Designing a minibinder against a MarR-type protein

An arginine flanked by small residues, in a glycine-rich loop, marks this site on an HTH marR-type domain-containing protein from Paenarthrobacter. The structures and binding outcomes described here all come from computation, and none has been measured.

Target sequence: MGTMPRLVPPNSGWSDSLEIAIQCFGSGPKNMVIAFLQRNPNSFRSEIAEGTGLKAATLQNQIDHLLEWGVIESDIPTDKRGRGRASRYSADSERISLLLDALREYLLGADQLDK

Starting 64-residue binder: QPPMDEDDIVYEGIKIFREREGISREEAFRIGMRAADILDERGIPLTPETYIAAMAEAYAEARQ

The predicted pose of the binder on its target:
């Protein structure tokens, strides 16, 4: 469950993937994290902070949401982290592509192709 | 008081150790994971000093 409220369109015409895509790709900070991790896989949180300029608390919120949505992955499961085991993060290109497809189809009207 | 952020301790320790020993990022990460195991096994609290010392011990193990 995300800690950030979902966008709720007036008439529920948005799929879950579209709702996630809008929240994710409509956020400058989330885009910054994704772009950094595409270029720098297996990065520690501190490296993401250095590369993006995001402050620690803000960055943790972005990571939490991106993990929840499957947009990024941790190399150590959160429930199995012990003291001294810091996660490294990578972007999930397949998941990102799926979300981008949903957004593209919506924005371009491709989901309304004549049958 | 909340402890120092554990992610910062680990990242800084790995960074210091890489600079000092001249090893690869992935080798330092593996040594860092073994260092965490050492601290857990011995019940030693995680601090910047204990993490770096555990990394040194883990590194010595790896070279045997």
């Amino acid at each position: 469950m995300g800690t950030m409220p979902r966008l709720v369109p007036p008439n529920s015409g948005w799929s879950d993937s579209l709702e996630i895509a809008i929240q994710c790709f409509g956020s400058g900070p989330k885009n910054m994290v994704i772009a950094f991790l595409q270029r720098n896989p297996n990065s520690f949180r501190s490296e993401i902070a250095e590369g993006t300029g995001l402050k620690a608390a803000t960055l943790q919120n972005q990571i939490d949401h991106l993990l929840e949505w499957g947009v990024i992955e941790s190399d150590i499961p959160t429930d199995k982290r012990g003291r001294g085991r810091a996660s490294r993060y990578s972007a999930d290109s397949e998941r990102i592509s799926l979300l981008l497809d949903a957004l593209r189809e919506y924005l371009l009207g491709a989901d309304q192709l004549d049958k | 008081q909340p402890p120092m952020d554990e992610d910062d301790i680990v990242y800084e320790g790995i960074k210091i150790f890489r600079e000092r020993e001249g090893i690869s990022r992935e080798e330092a990460f593996r040594i860092g994971m073994r260092a965490a195991d050492i601290l857990d096994e011995r019940g030693i609290p995680l601090t910047p000093e204990t993490y770096i010392a555990a990394m040194a011990e883990a590194y010595a193990e790896a070279r045997q």

That arginine is the target's R85. Each design makes replacements in the binder and is compared with the incumbent, the best design so far.

Problem: Binder V10, in helix 1, rests against target G84 and A86. What does V10F do?

Solution: It is predicted to bind far worse. No reliable bound arrangement emerges, perhaps because the ring is too bulky to sit so near the loop's backbone.

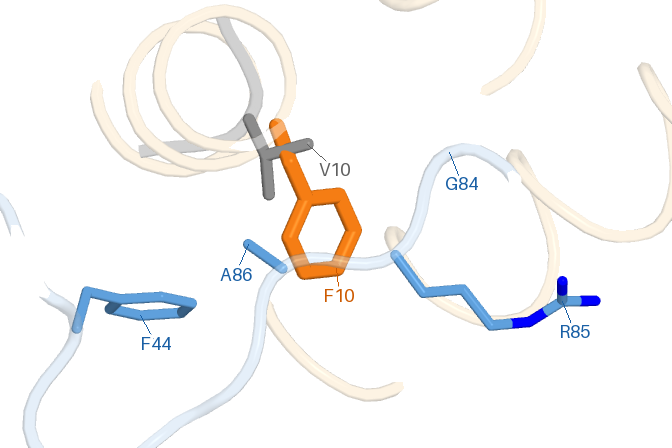
V10F beside target F44, G84, R85 and A86, with the old side chain gray, the new one orange and target residues blue. Only one of the repeated predictions is pictured each time, with dashes for its possible hydrogen bonds; the text counts only contacts that most of the models share.

Problem: How does V10L fare against the same target G84 and A86?

Solution: The model finds binding much less likely and cannot place the binder with confidence. Leucine branches farther from the backbone than valine and may fit the loop poorly.

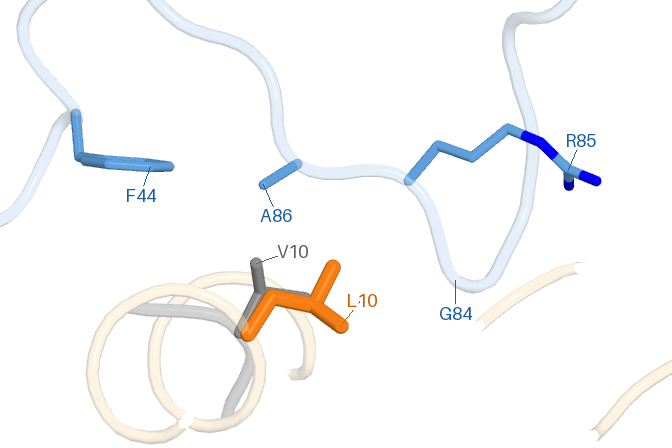
V10L with target F44, G84, R85 and A86.

Problem: Binder A36, in helix 2, lies against target G84 and R85. What follows from A36M?

Solution: The replacement is predicted to be very harmful. The complex becomes uncertain, suggesting that a long side chain lacks room here.

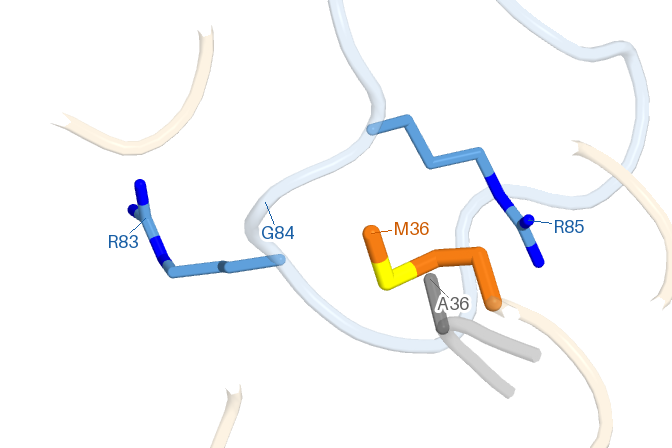
A36M with target R83, G84 and R85.

Problem: Binder D8, in helix 1, forms a salt bridge with target R45 and a hydrogen bond with S46. What about D8E?

Solution: This design is predicted to bind better and becomes the incumbent. Glutamate keeps the charge but only grazes target R45, S46 and A56 in this model, so the contacts do not explain the gain.

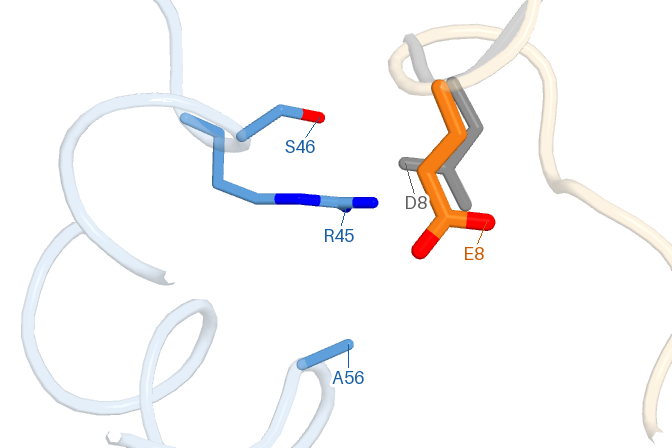
D8E with target R45, S46 and A56.

Problem: Binder D37, in helix 2, makes a salt bridge with target R85. What is the effect of D37N?

Solution: Binding is predicted to be worse. Asparagine hydrogen-bonds to R85, and binder L46 gains contact with target R83, but these probably cannot replace the attraction between opposite charges.

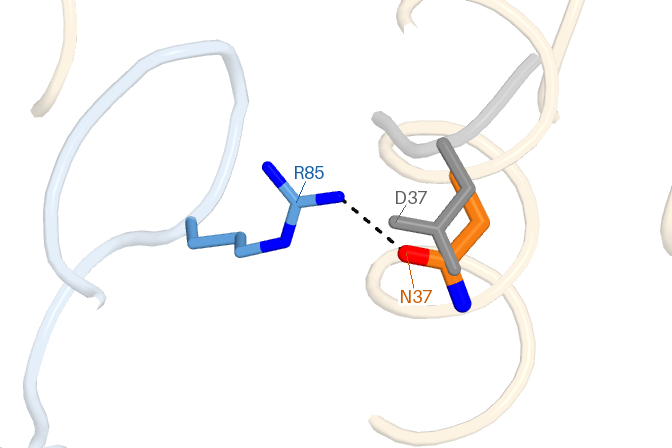
D37N with target R85.

Problem: With binder V10 still against target G84 and A86, what does V10I do?

Solution: By the model, the design is less likely to bind. Isoleucine keeps both contacts and adds target R85, while binder Y11 stops packing against target E50. The extra bulk may nudge helix 1.

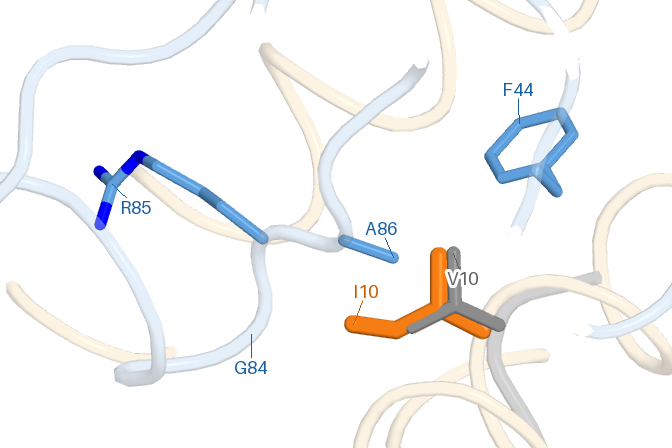
V10I with target F44, G84, R85 and A86.

Problem: In binder helix 2, F29 lies against target F44 and R88, A36 against G84 and R85, and D40 touches R83 and pairs with R85. How do F29L, A36D and D40E fare together?

Solution: The design is predicted to bind much worse, with no dependable placement on the target. Crowding an aspartate against the loop at 36 is a plausible cause, but no replacement is isolated.

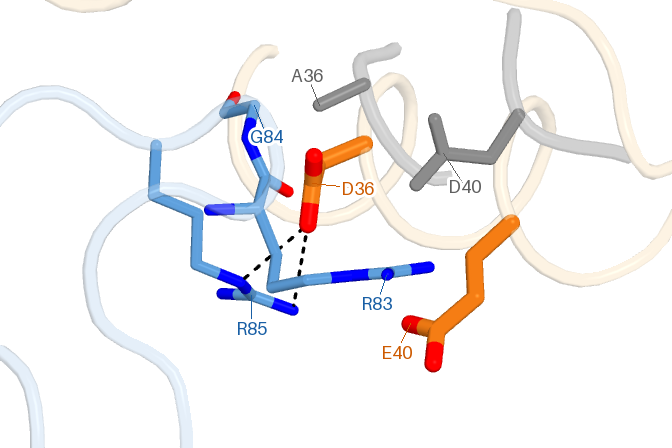
A36D and D40E with target R83, G84 and R85.

Problem: Binder E6, in helix 1, hydrogen-bonds to the backbone of target R83. What comes of E6D?

Solution: It is predicted to be harmless, with no real gain, and the incumbent stays. The shorter aspartate only brushes R83, so that bond seems dispensable.

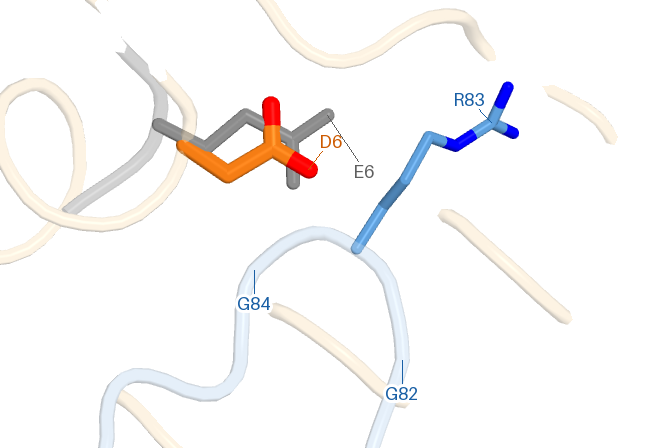
E6D with target G82, R83 and G84.

Problem: Binder D37 pairs with target R85. How does D37Q compare?

Solution: It is predicted to be very harmful. Glutamine hardly reaches R85. Both amides remove the charge, and the longer one also lacks asparagine's hydrogen bond, which may explain its larger cost.

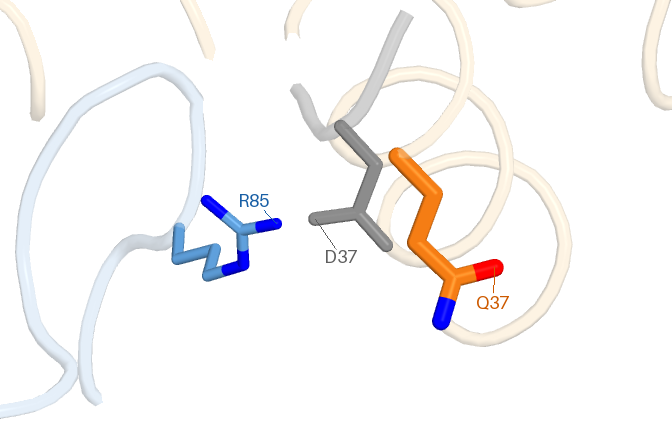
D37Q with target R85.

Problem: Binder A36 sits against target G84 and R85. What happens with A36V?

Solution: Binding is much less likely, by the model. Valine keeps those contacts and binder E6 gains a hold on target G84, but binder Y11 loses target E50 and binder L46 loses G84. Even modest bulk here appears to shift the interface.

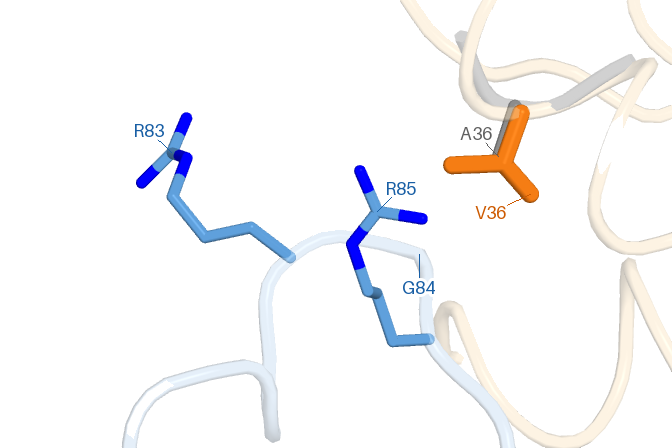
A36V with target R83, G84 and R85.

Problem: Binder V10 touches target G84 and A86, F29 touches F44 and R88, and D40 touches R83 while pairing with R85. What do V10I, F29V and D40E do together?

Solution: The design is predicted to bind better and becomes the incumbent, carrying all three forward with D8E. I10 adds target R85, V29 keeps F44 and R88, and the longer E40 forms salt bridges with both R83 and R85. Since V10I alone is predicted to be harmful, the gain seems to need one or both of its companions, though neither can be singled out.

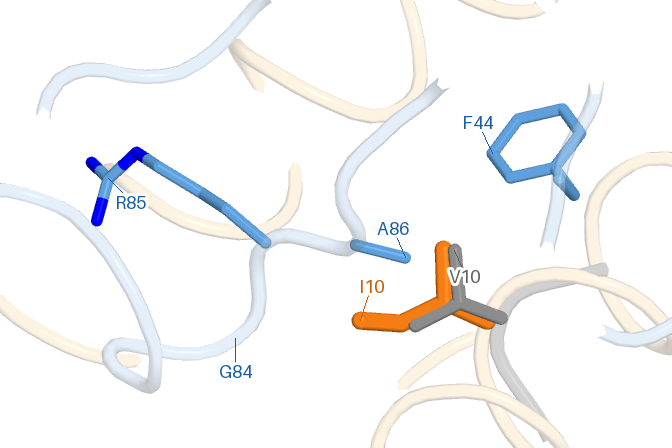
V10I with target F44, G84, R85 and A86.

Problem: Binder I10 lies along target G84, R85 and A86, V29 meets F44 and R88, and Y51, in helix 3, skims G84. What results from I10F, V29A and Y51F?

Solution: Predicted binding is far worse. F10 trades target G84 for F44, A29 scarcely reaches F44 and R88, and F51 still skims G84. Binder D7 gains target A86, while binder Y11 loses its hydrogen bond to target E50. The earlier V10F result makes the ring a suspect, but thinner packing at 29 may contribute.

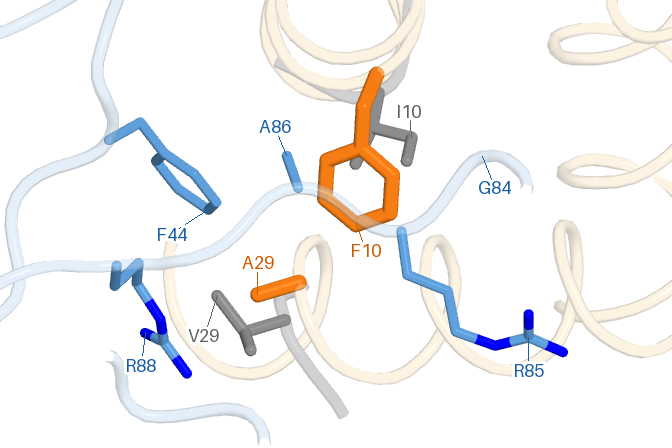
I10F and V29A with target F44, G84, R85, A86 and R88.

Problem: Binder I9, in helix 1, has no lasting contact with the target. What does I9Q do?

Solution: Predicted binding is about the same, and the incumbent stays. Glutamine also stays clear of the target, which probably explains the tolerance.

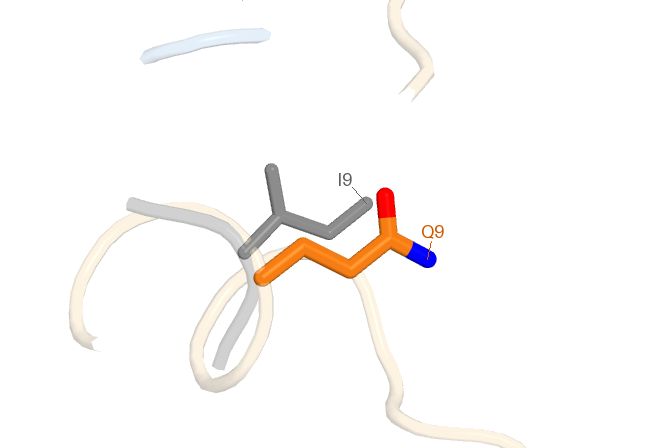
I9Q, with no target residue close enough to draw.

Problem: Binder I10 lines target G84, R85 and A86, and M33, in helix 2, leans on R85. Binder R25 bonds to the backbone of target N42, pairs with E47 and sits near the like-charged R88. How do I10F, R25Q and M33D fare?

Solution: The model makes binding far less likely, and the binder docks differently. F10 meets target R45, A56 and Q60, and Q25 hydrogen-bonds to N61. D33 touches K55 and A57 and hydrogen-bonds along A56 to T58. The new contacts apparently cannot make up for the original fit, and the blame cannot be divided.

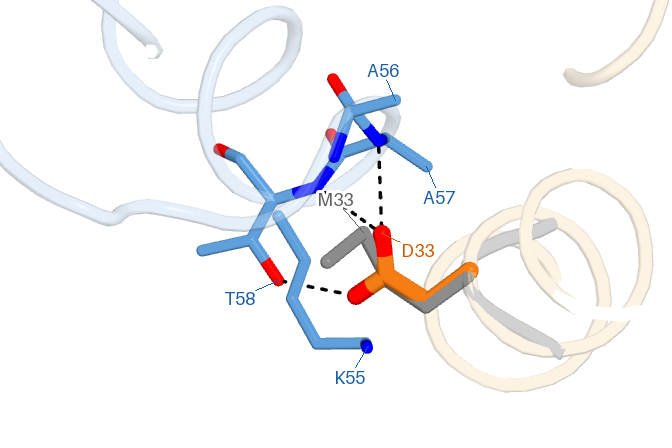
M33D with target K55, A56, A57 and T58, the old binder overlaid on the new pose.

Problem: Binder M55, in helix 3, makes no persistent target contact. What is the effect of M55L?

Solution: It is predicted to be very harmful. Leucine makes no steady contact either, yet binder M33 loses target R85. Altered packing within the binder might be responsible, though the contacts leave this unsettled.

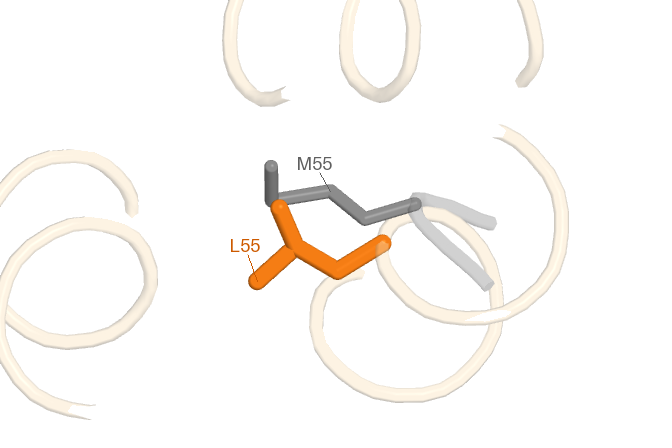
M55L, with no target residue near enough to show.

Problem: Binder I52, also in helix 3, has no consistent target contact. What about I52L?

Solution: The replacement is predicted to be harmless, with little change, and is not kept. Leucine likewise stays off the target, and this position seems to accept either shape.

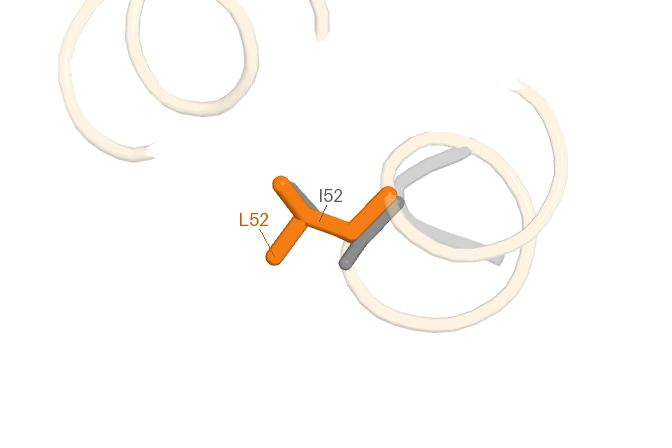
I52L, with no target residue within drawing range.

The best design overall carries D8E, V10I, F29V and D40E. It is predicted to bind far better than the start, with a confidently modelled interface in which binder E8 does form a salt bridge with target R45.

Final sequence: QPPMDEDEIIYEGIKIFREREGISREEAVRIGMRAADILEERGIPLTPETYIAAMAEAYAEARQ

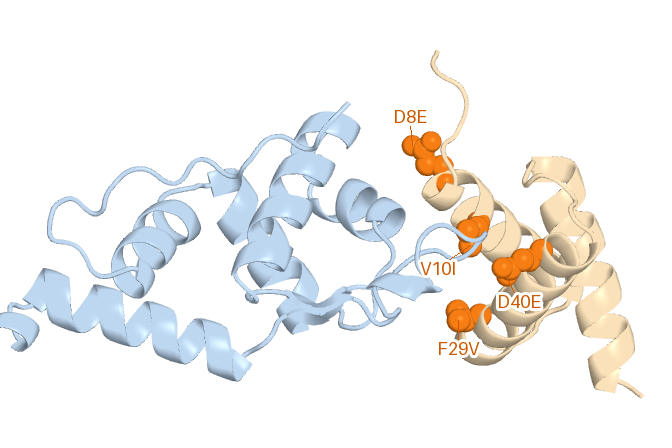
The final complex, with the target pale blue, the binder pale orange and side chains that differ from the start as orange spheres.

The predictions favor acidic side chains facing this target's arginines: binder D5, D7 and E8 at R45, E26 at R88, D37 at R85, and E40 at both R83 and R85. The evidence for charge is clearest at 37, where both neutral amides are predicted to be harmful.

Against the target's G84 to A86 stretch, the predictions favor alanine at 36 and a compact, beta-branched residue at 10: valine, or isoleucine when accompanied by V29 and E40. Binder Y11, I14 and V29 cover target F44, and M33 rests on R85. Y11 also hydrogen-bonds to target E50, and binder R25 pairs with target E47, though neither binder residue is tested alone.

The modelled results argue against phenylalanine or leucine at 10, anything larger than alanine at 36, loss of charge at 37, and leucine in place of M55, despite that position's lack of steady contact with the target.